# Reading substitutions in a minibinder against a zinc ribbon protein

A lone tyrosine supplies the only aromatic ring at the binding site of this target, a putative zinc ribbon domain-containing protein from bacteria. The site also offers a pair of leucines, several charged side chains and loops with exposed backbone.

Target sequence: MADKCPSCGSCGMPLEKPEDFALGDVTRAYCRYCTDARGELLPYEQVLETNTRYYVQSQGITPDAATRLAQALLADMPAWRGRH

Starting minibinder, 67 residues: MSEEERKREMERDMQSVIEFIKKISKSPRKERRYVRIFKRLYATYSPDERAFLMENSEDFREIMAMQ

Folding the sequences together gives this model.
């Protein structure tokens, strides 16, 4: 059962390879896309914008729906739970 | 914007999310996660809007029936 890889605690992205992790460090809780060059979690607003843009540009979801989906996605994650 | 235009826009918005969920359905873990998120998103609409969405799409009804 090797199909259970960890997920980013900020956005839920599967972390399949070391390069997916912040700083390439497989012990970290967050992916490289949700963290800065020091491996620190980015502000919520920036993570929200990145996920919204992904849904619009990569998945063809309409802008309003993409924003609502990204907000709902993040509200359930360990990094953001209870902050909204 | 007219009420009719608003409903069509809402229907288009939700259909775009439904199409995304259908693309990821081959991953049961992702599907369950996004179905839960979808239900949360649906709950943000008004009762009249929710009734409209439920009435107009079998795909929508199917997702709402998932566990």

Each candidate was made from the best design so far, called the parent, and compared with it. All structures and outcomes here were computed rather than measured.

## 1. Tyr34 to Ile and Arg40 to Glu

On binder helix 2, Tyr34 hydrogen-bonded to target Tyr55 and lay against Leu69 and Leu73, while Arg40 formed a salt bridge with target Asp76. The candidate's predicted affinity came out far behind the parent's. No reliable bound structure emerged. Losing the ring and facing Asp76 with an acid could each have hurt.

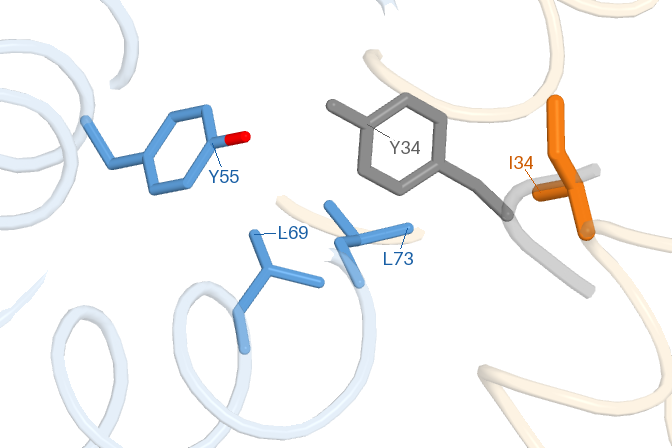
Binder Tyr34 to Ile, with the old side chain gray, the new one orange, and target Tyr55, Leu69 and Leu73 blue. Dashes in these pictures mark polar contacts in a single prediction; a bond that most other predictions lack is treated as absent in the text.

## 2. Thr44 to Trp

Thr44, on binder helix 2, hydrogen-bonded to target Arg68. The substitution was flagged as making little difference to predicted affinity, and the parent was kept. Tryptophan rested against Arg68, so the new packing may have roughly repaid the lost bond.

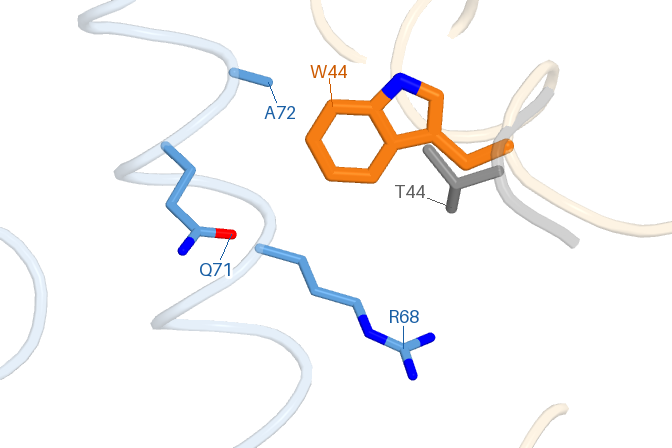
Binder Thr44 to Trp beside target Arg68, Gln71 and Ala72.

## 3. Arg33 to Trp

Binder Arg33 reached from helix 2 to hydrogen-bond with the backbone of target Cys11. This candidate was expected to bind more weakly than the parent. Tryptophan covered target Gly12, Met13, Pro14 and Leu73. Elsewhere, binder Arg29 met target Cys5, but binder Phe20 lost target Leu69. The added surface apparently did not make up for what was surrendered.

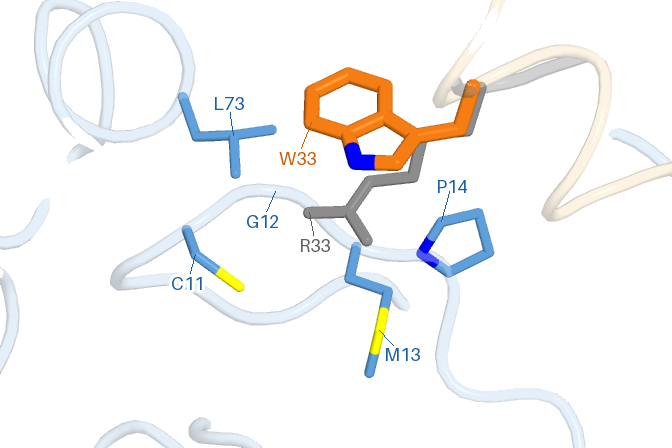
Binder Arg33 to Trp near target Cys11 through Pro14 and Leu73, with the old binder overlaid on the new pose.

## 4. Ile37 to Phe

Ile37, on binder helix 2, sat against target Ala72 and Leu73. Modelled affinity fell behind the parent's. Phenylalanine kept both contacts and added target Leu69, so the contacts alone do not explain the loss. The ring may have been too bulky for the helices to settle together.

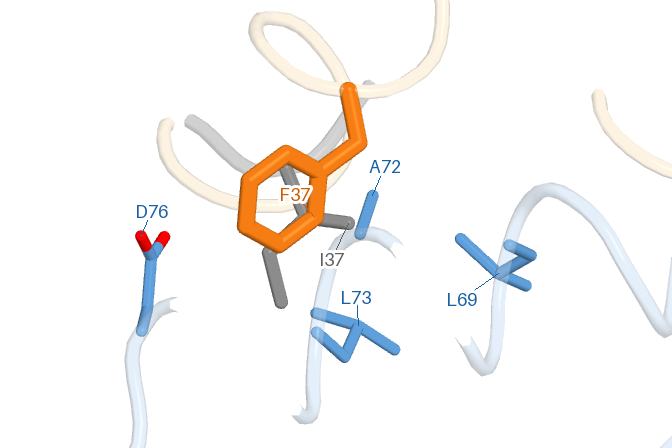
Binder Ile37 to Phe among target Leu69, Ala72, Leu73 and Asp76.

## 5. Arg29 to Gly and Thr44 to Ile

In binder helix 2, Arg29 had no consistent partner, and Thr44 hydrogen-bonded to target Arg68. The prediction flagged a loss of affinity. Neither replacement made steady contact with the target. Unlike tryptophan, isoleucine seemingly offered nothing in exchange for the bond, and flexible glycine may also have loosened the helix.

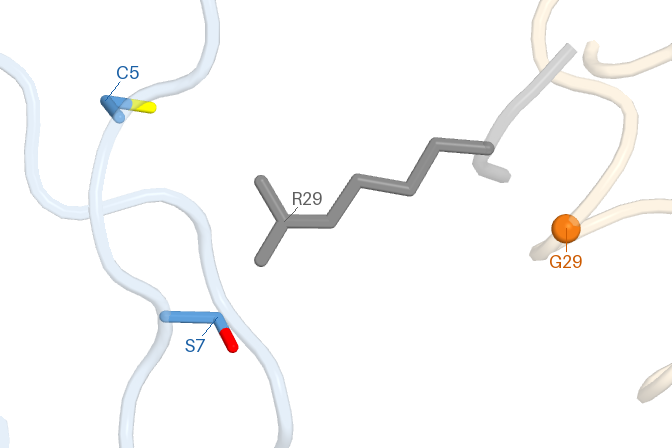
Binder Arg29 to Gly near target Cys5 and Ser7.

## 6. Arg12 to Val and Leu41 to Gly

Binder Arg12, on helix 1, grazed target Thr62, while Leu41, on helix 2, leaned on target Arg68. Binding was expected to be far weaker than the parent's. The complex could not be modelled with confidence. Stripping away the leucine side chain was a plausible cause, although valine, a poor helix former, may have contributed.

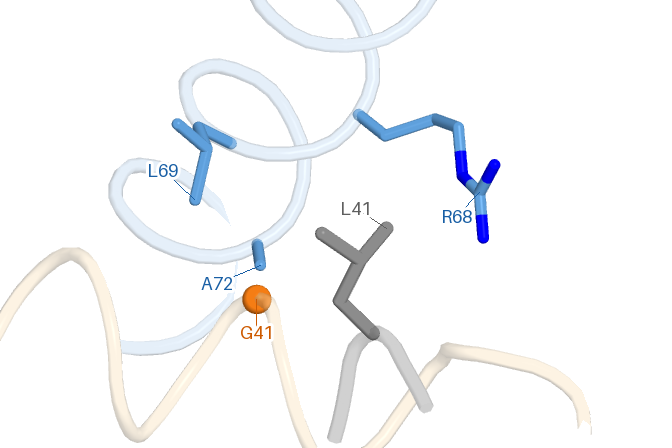
Binder Leu41 to Gly opposite target Arg68, Leu69 and Ala72.

## 7. Asp13 to Tyr and Ser16 to Gln

On binder helix 1, Asp13 hydrogen-bonded to target Thr62 and touched Ala65, close to the like-charged Asp64. Binder Ser16 contacted target Ile61 and bonded to the Thr62 backbone. Computed affinity trailed the parent's by a wide margin. The binder's placement became uncertain, perhaps because longer side chains could not reproduce these close-range bonds.

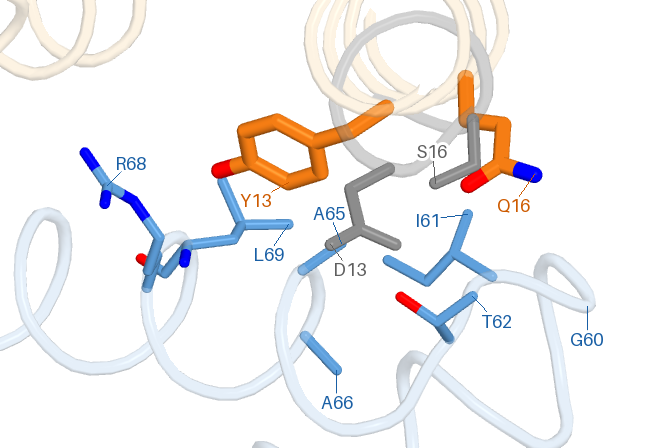
Binder Asp13 to Tyr and Ser16 to Gln around target Gly60, Ile61, Thr62 and Ala65.

## 8. Phe20 to Asp and Tyr45 to Phe

Phe20, on binder helix 1, nestled among target Tyr55, Gln59, Ile61 and Leu69. Tyr45, in a binder loop, brushed target Arg68. The pair was flagged for a large predicted affinity loss. No dependable pose remained. Putting a charge into a mostly hydrophobic patch probably cost more than removing a hydroxyl, though neither change was tested alone.

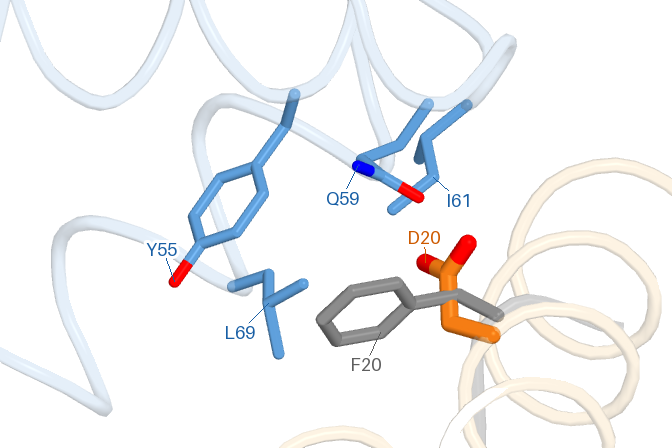
Binder Phe20 to Asp, overlaid on the parent's pose, with target Tyr55, Gln59, Ile61 and Leu69.

## 9. Asp13 to Arg

Binder Asp13 bonded to target Thr62 and contacted Ala65, with the negative charge of target Asp64 nearby. The candidate was predicted to bind far more weakly than the parent. It had no convincing docked structure. Although arginine offered a complementary charge, the short aspartate's fit and hydrogen bond apparently mattered more.

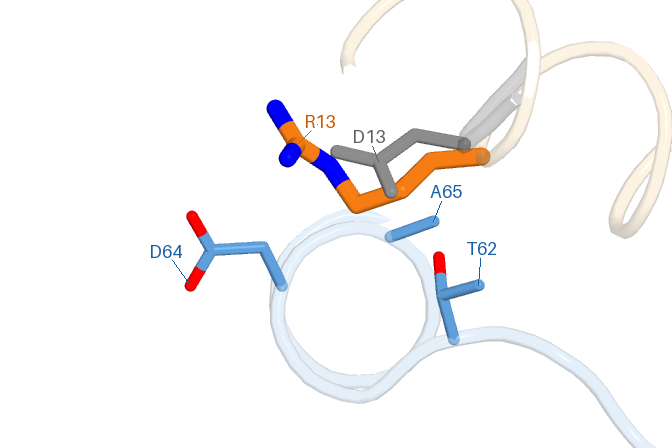
Binder Asp13 to Arg, overlaid on the parent's pose, with target Thr62, Asp64 and Ala65.

## 10. Leu41 to Asp

Binder Leu41 lay along target Arg68. Set against the parent, predicted affinity came out far behind. The model found no trustworthy binding arrangement. Arginine has a hydrocarbon stem as well as a charged tip, and this position probably needed nonpolar packing, which would also fit the earlier glycine result.

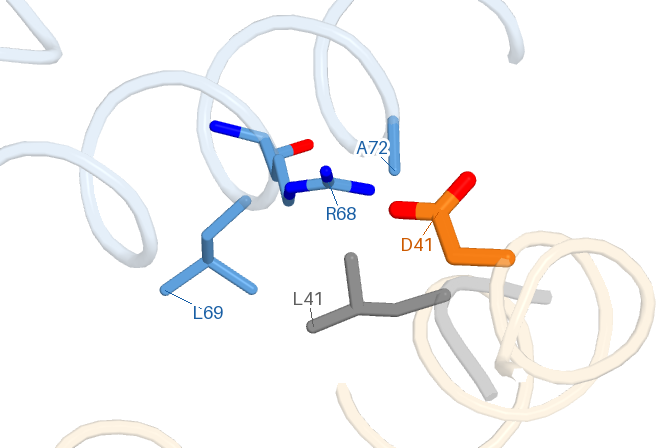
Binder Leu41 to Asp, overlaid on the parent's pose, with target Arg68, Leu69 and Ala72.

## 11. Ile37 to Pro

Binder Ile37 contacted target Ala72 and Leu73 from within helix 2. The prediction flagged a large affinity gain, and this candidate became the parent.

Proline retained the contact with target Leu73. Binder Phe38 now reached target Leu69 as binder Tyr34 let go of it. Binder Arg12 also settled against target Thr62, and binder Arg29 formed a salt bridge with target Glu16. Proline usually disrupts helices, but here its compact ring or a local bend may have seated its neighbours better. That reading also fits the loss with bulky phenylalanine.

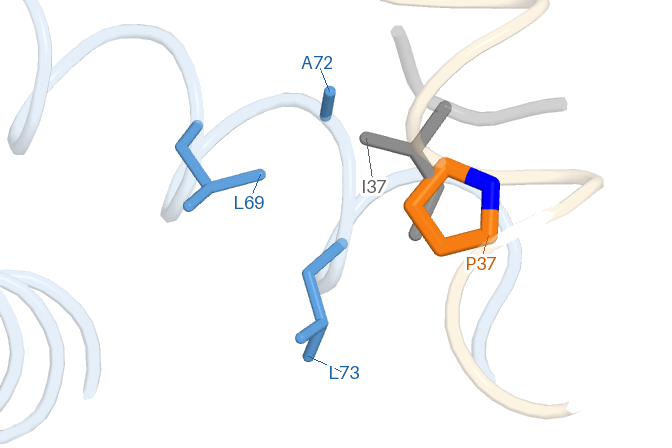
Binder Ile37 to Pro beside target Leu69, Ala72 and Leu73.

## 12. Lys30 to Glu

Lys30, on binder helix 2, had no lasting contact with the target. Binding was expected to be far weaker than that of the new parent. Glutamate skimmed target Asp3, while binder Val17 and Pro37 picked up target Leu69 and Ala72, respectively. However, binder Ser16 lost a hydrogen bond to target Thr62, Lys23 lost one to the target's Gln59 backbone, and Arg29 lost its salt bridge. Repulsion from Asp3 may have shifted the binder in this parent.

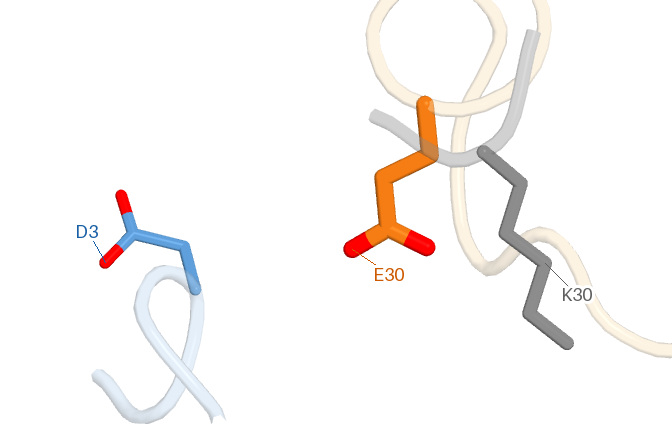
Binder Lys30 to Glu near target Asp3, with the old binder overlaid on the new pose.

## 13. Glu9 to Lys and Lys30 to Glu

Glu9, on binder helix 1, sat near the like-charged target Asp64, while binder Lys30 lacked a steady partner. Predicted affinity came out ahead of the parent's, and both substitutions were carried forward.

Lys9 formed a salt bridge with Asp64, and Glu30 now grazed target Pro14. Binder Arg29 traded its bridge to target Glu16 for packing against target Asp3 and hydrogen bonds to Ser7 and the Cys5 backbone. Only Lys9 separated this candidate from the previous one, so turning repulsion into attraction likely drove the gain. Whether Glu30 helped alongside it remained unknown.

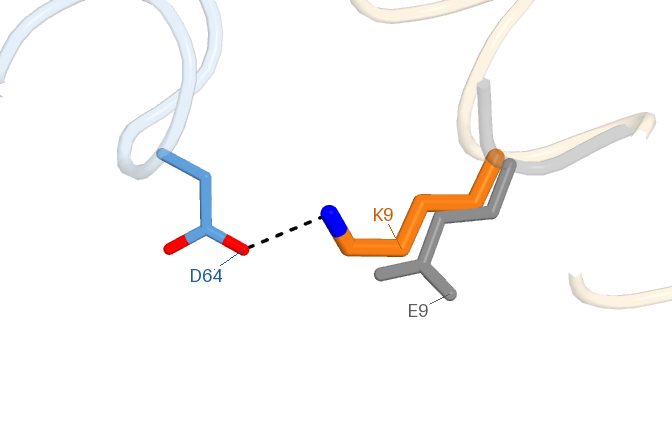
Binder Glu9 to Lys facing target Asp64.

## 14. Ser16 to Thr and Phe20 to Gly

Binder Ser16 touched target Ile61 and bonded to both the backbone and side chain of Thr62. Binder Phe20 lay among target Tyr55, Gln59, Ile61 and Leu69. A large drop in computed affinity was flagged. No pose could be trusted. Losing the ring probably emptied the hydrophobic patch, while the effect of threonine's extra methyl could not be separated.

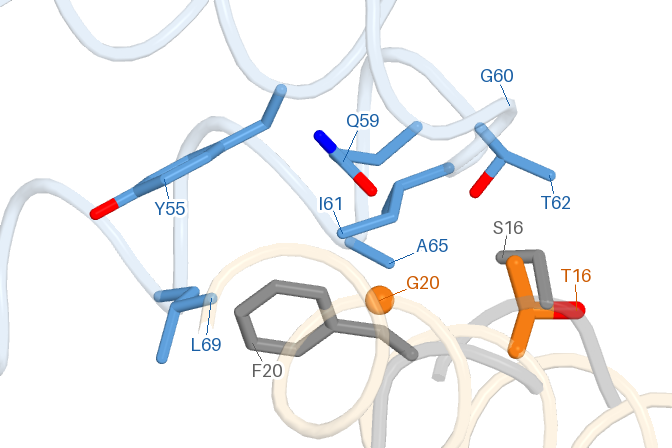
Binder Ser16 to Thr and Phe20 to Gly with target Tyr55, Gln59, Ile61, Thr62 and Leu69.

## 15. Tyr34 to Phe and Thr44 to Trp

In this parent, binder Tyr34 hydrogen-bonded to target Tyr55 and packed against it, Leu69 and Leu73. Binder Thr44 only brushed target Arg68. The candidate was expected to bind much more weakly.

Phenylalanine kept only Leu73, and tryptophan rested on Arg68. Binder Val17 gained target Leu69, but binder Ser16, Lys23 and Arg29 each lost a hydrogen bond. Because Trp44 had been neutral, albeit in an earlier parent, the missing tyrosine hydroxyl was the likelier cause.

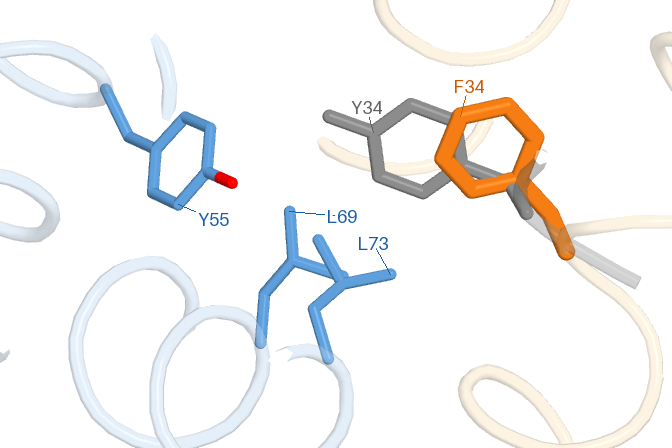
Binder Tyr34 to Phe against target Tyr55, Leu69 and Leu73.

## 16. Asp13 to Ile and Tyr45 to Glu

Binder Asp13 still engaged target Thr62 and Ala65, and the binder's loop residue Tyr45 now rested on target Arg68. Modelled affinity finished far behind the parent's. The bound geometry was unresolved. Isoleucine's side chain cannot hydrogen-bond, consistent with a need for aspartate here, but losing the tyrosine ring may also have mattered.

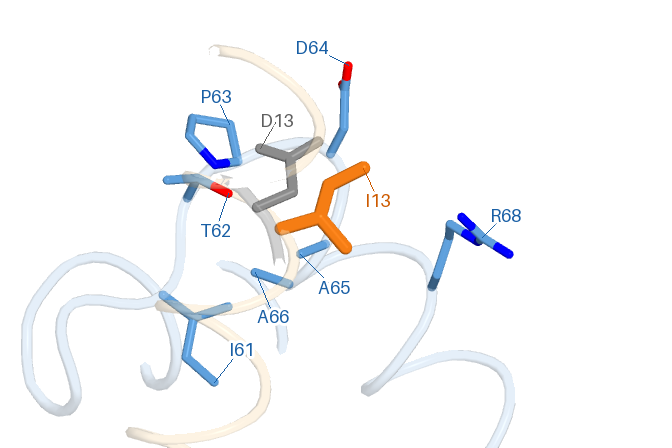
Binder Asp13 to Ile, overlaid on the parent's pose, with target Ile61 through Ala66 and Arg68.

## 17. Glu30 to Trp and Phe38 to Leu

On binder helix 2, Glu30 lightly touched target Pro14, and Phe38 pressed against target Leu69. The pair was flagged for lower predicted affinity. Tryptophan packed against Pro14, but leucine scarcely reached Leu69, and binder Arg29 lost contacts with target Asp3, Cys5 and Ser7. Either thinner packing or a displaced arginine could explain the decline.

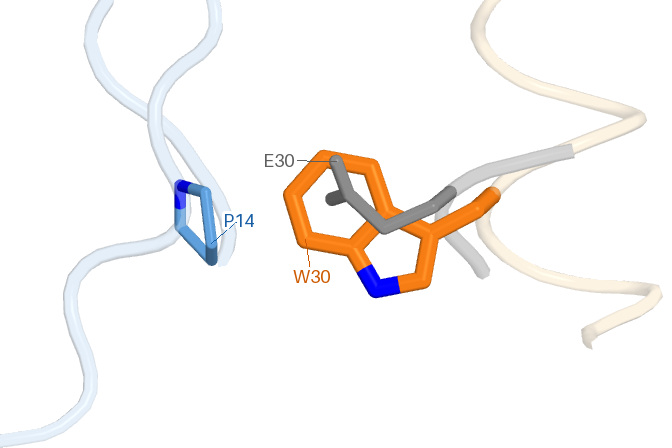
Binder Glu30 to Trp beside target Pro14.

## 18. Arg29 to Trp and Glu49 to Asn

Binder Arg29 hydrogen-bonded to target Ser7 and the backbone of Ala2, Asp3, Cys5 and Pro6, with packing that extended to Pro14. Glu49, on binder helix 3, formed a salt bridge with target Arg68. Far weaker binding than the parent's was predicted. The binder could not be placed reliably. Tryptophan presumably could not replace arginine's fan of hydrogen bond donors, and neutral asparagine also forfeited the charge pair.

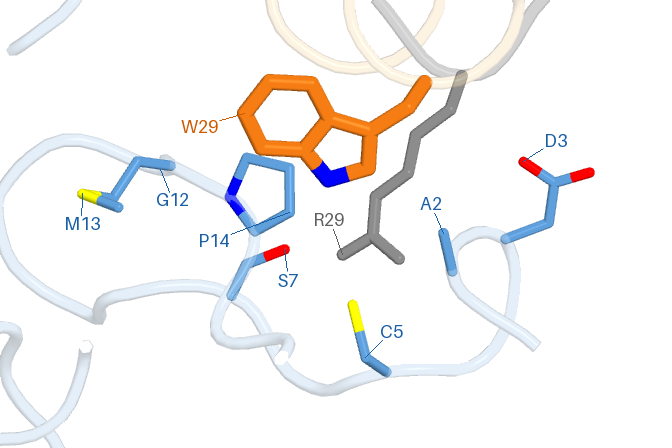
Binder Arg29 to Trp, overlaid on the parent's pose, with target Ala2, Asp3, Cys5, Ser7 and Pro14.

## 19. Ser16 to Glu and Glu49 to Arg

Binder Ser16 fitted against target Ile61 and Thr62, while binder Glu49 paired with target Arg68. Computed affinity came out far behind the parent's. No credible complex resulted. Glutamate may have crowded the target loop, arginine may have repelled Arg68, or both.

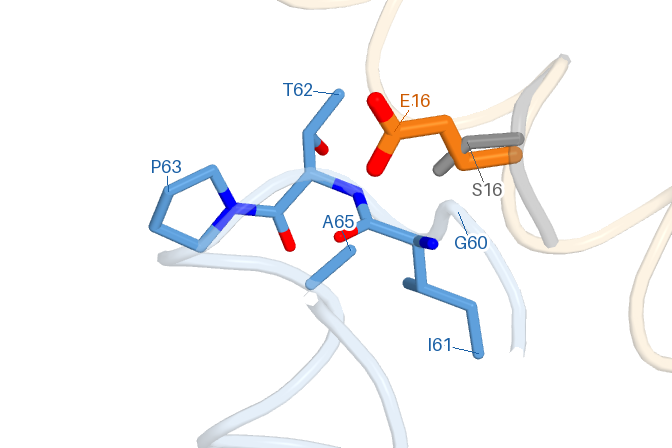
Binder Ser16 to Glu, overlaid on the parent's pose, with target Gly60 through Pro63 and Ala65.

## The resulting design and the target's preferences

Candidate 13 was the best overall, with predicted binding far better than the start's. It carried Glu9 to Lys, Lys30 to Glu and Ile37 to Pro.

Final sequence: MSEEERKRKMERDMQSVIEFIKKISKSPREERRYVRPFKRLYATYSPDERAFLMENSEDFREIMAMQ

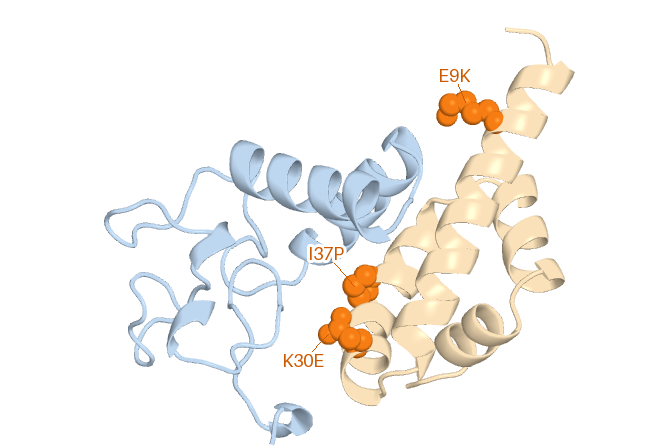
The whole final complex, with the target pale blue, the binder pale orange and side chains that differ from the start as orange spheres.

The predictions favored a hydrophobic centre over target Tyr55, Ile61, Leu69, Ala72 and Leu73. The binder supplied it with aromatic Phe20 and Phe38, Tyr34 with its hydroxyl, nonpolar Leu41 and compact Pro37.

Around that centre, they favored short polar side chains, binder Asp13 and Ser16, at target Thr62, with binder Lys23 bonding to target Gln59. Binder Arg29 and Arg33 donated hydrogen bonds to backbone near the target's N terminus. Binder Lys9, Arg40 and Glu49 complemented target Asp64, Asp76 and Arg68, respectively, and binder Tyr45 packed against that arginine. Several of these preferences rested on paired substitutions or contacts alone, so they are less certain.

The predictions disfavored replacing binder Asp13, adding bulk at position 37, exchanging the backbone-binding arginines for tryptophan, and placing acids or glycine at positions 20 and 41. They favored charge matching at position 9, but not at 13 or 41, where it meant giving up an existing hydrogen bond or nonpolar contact.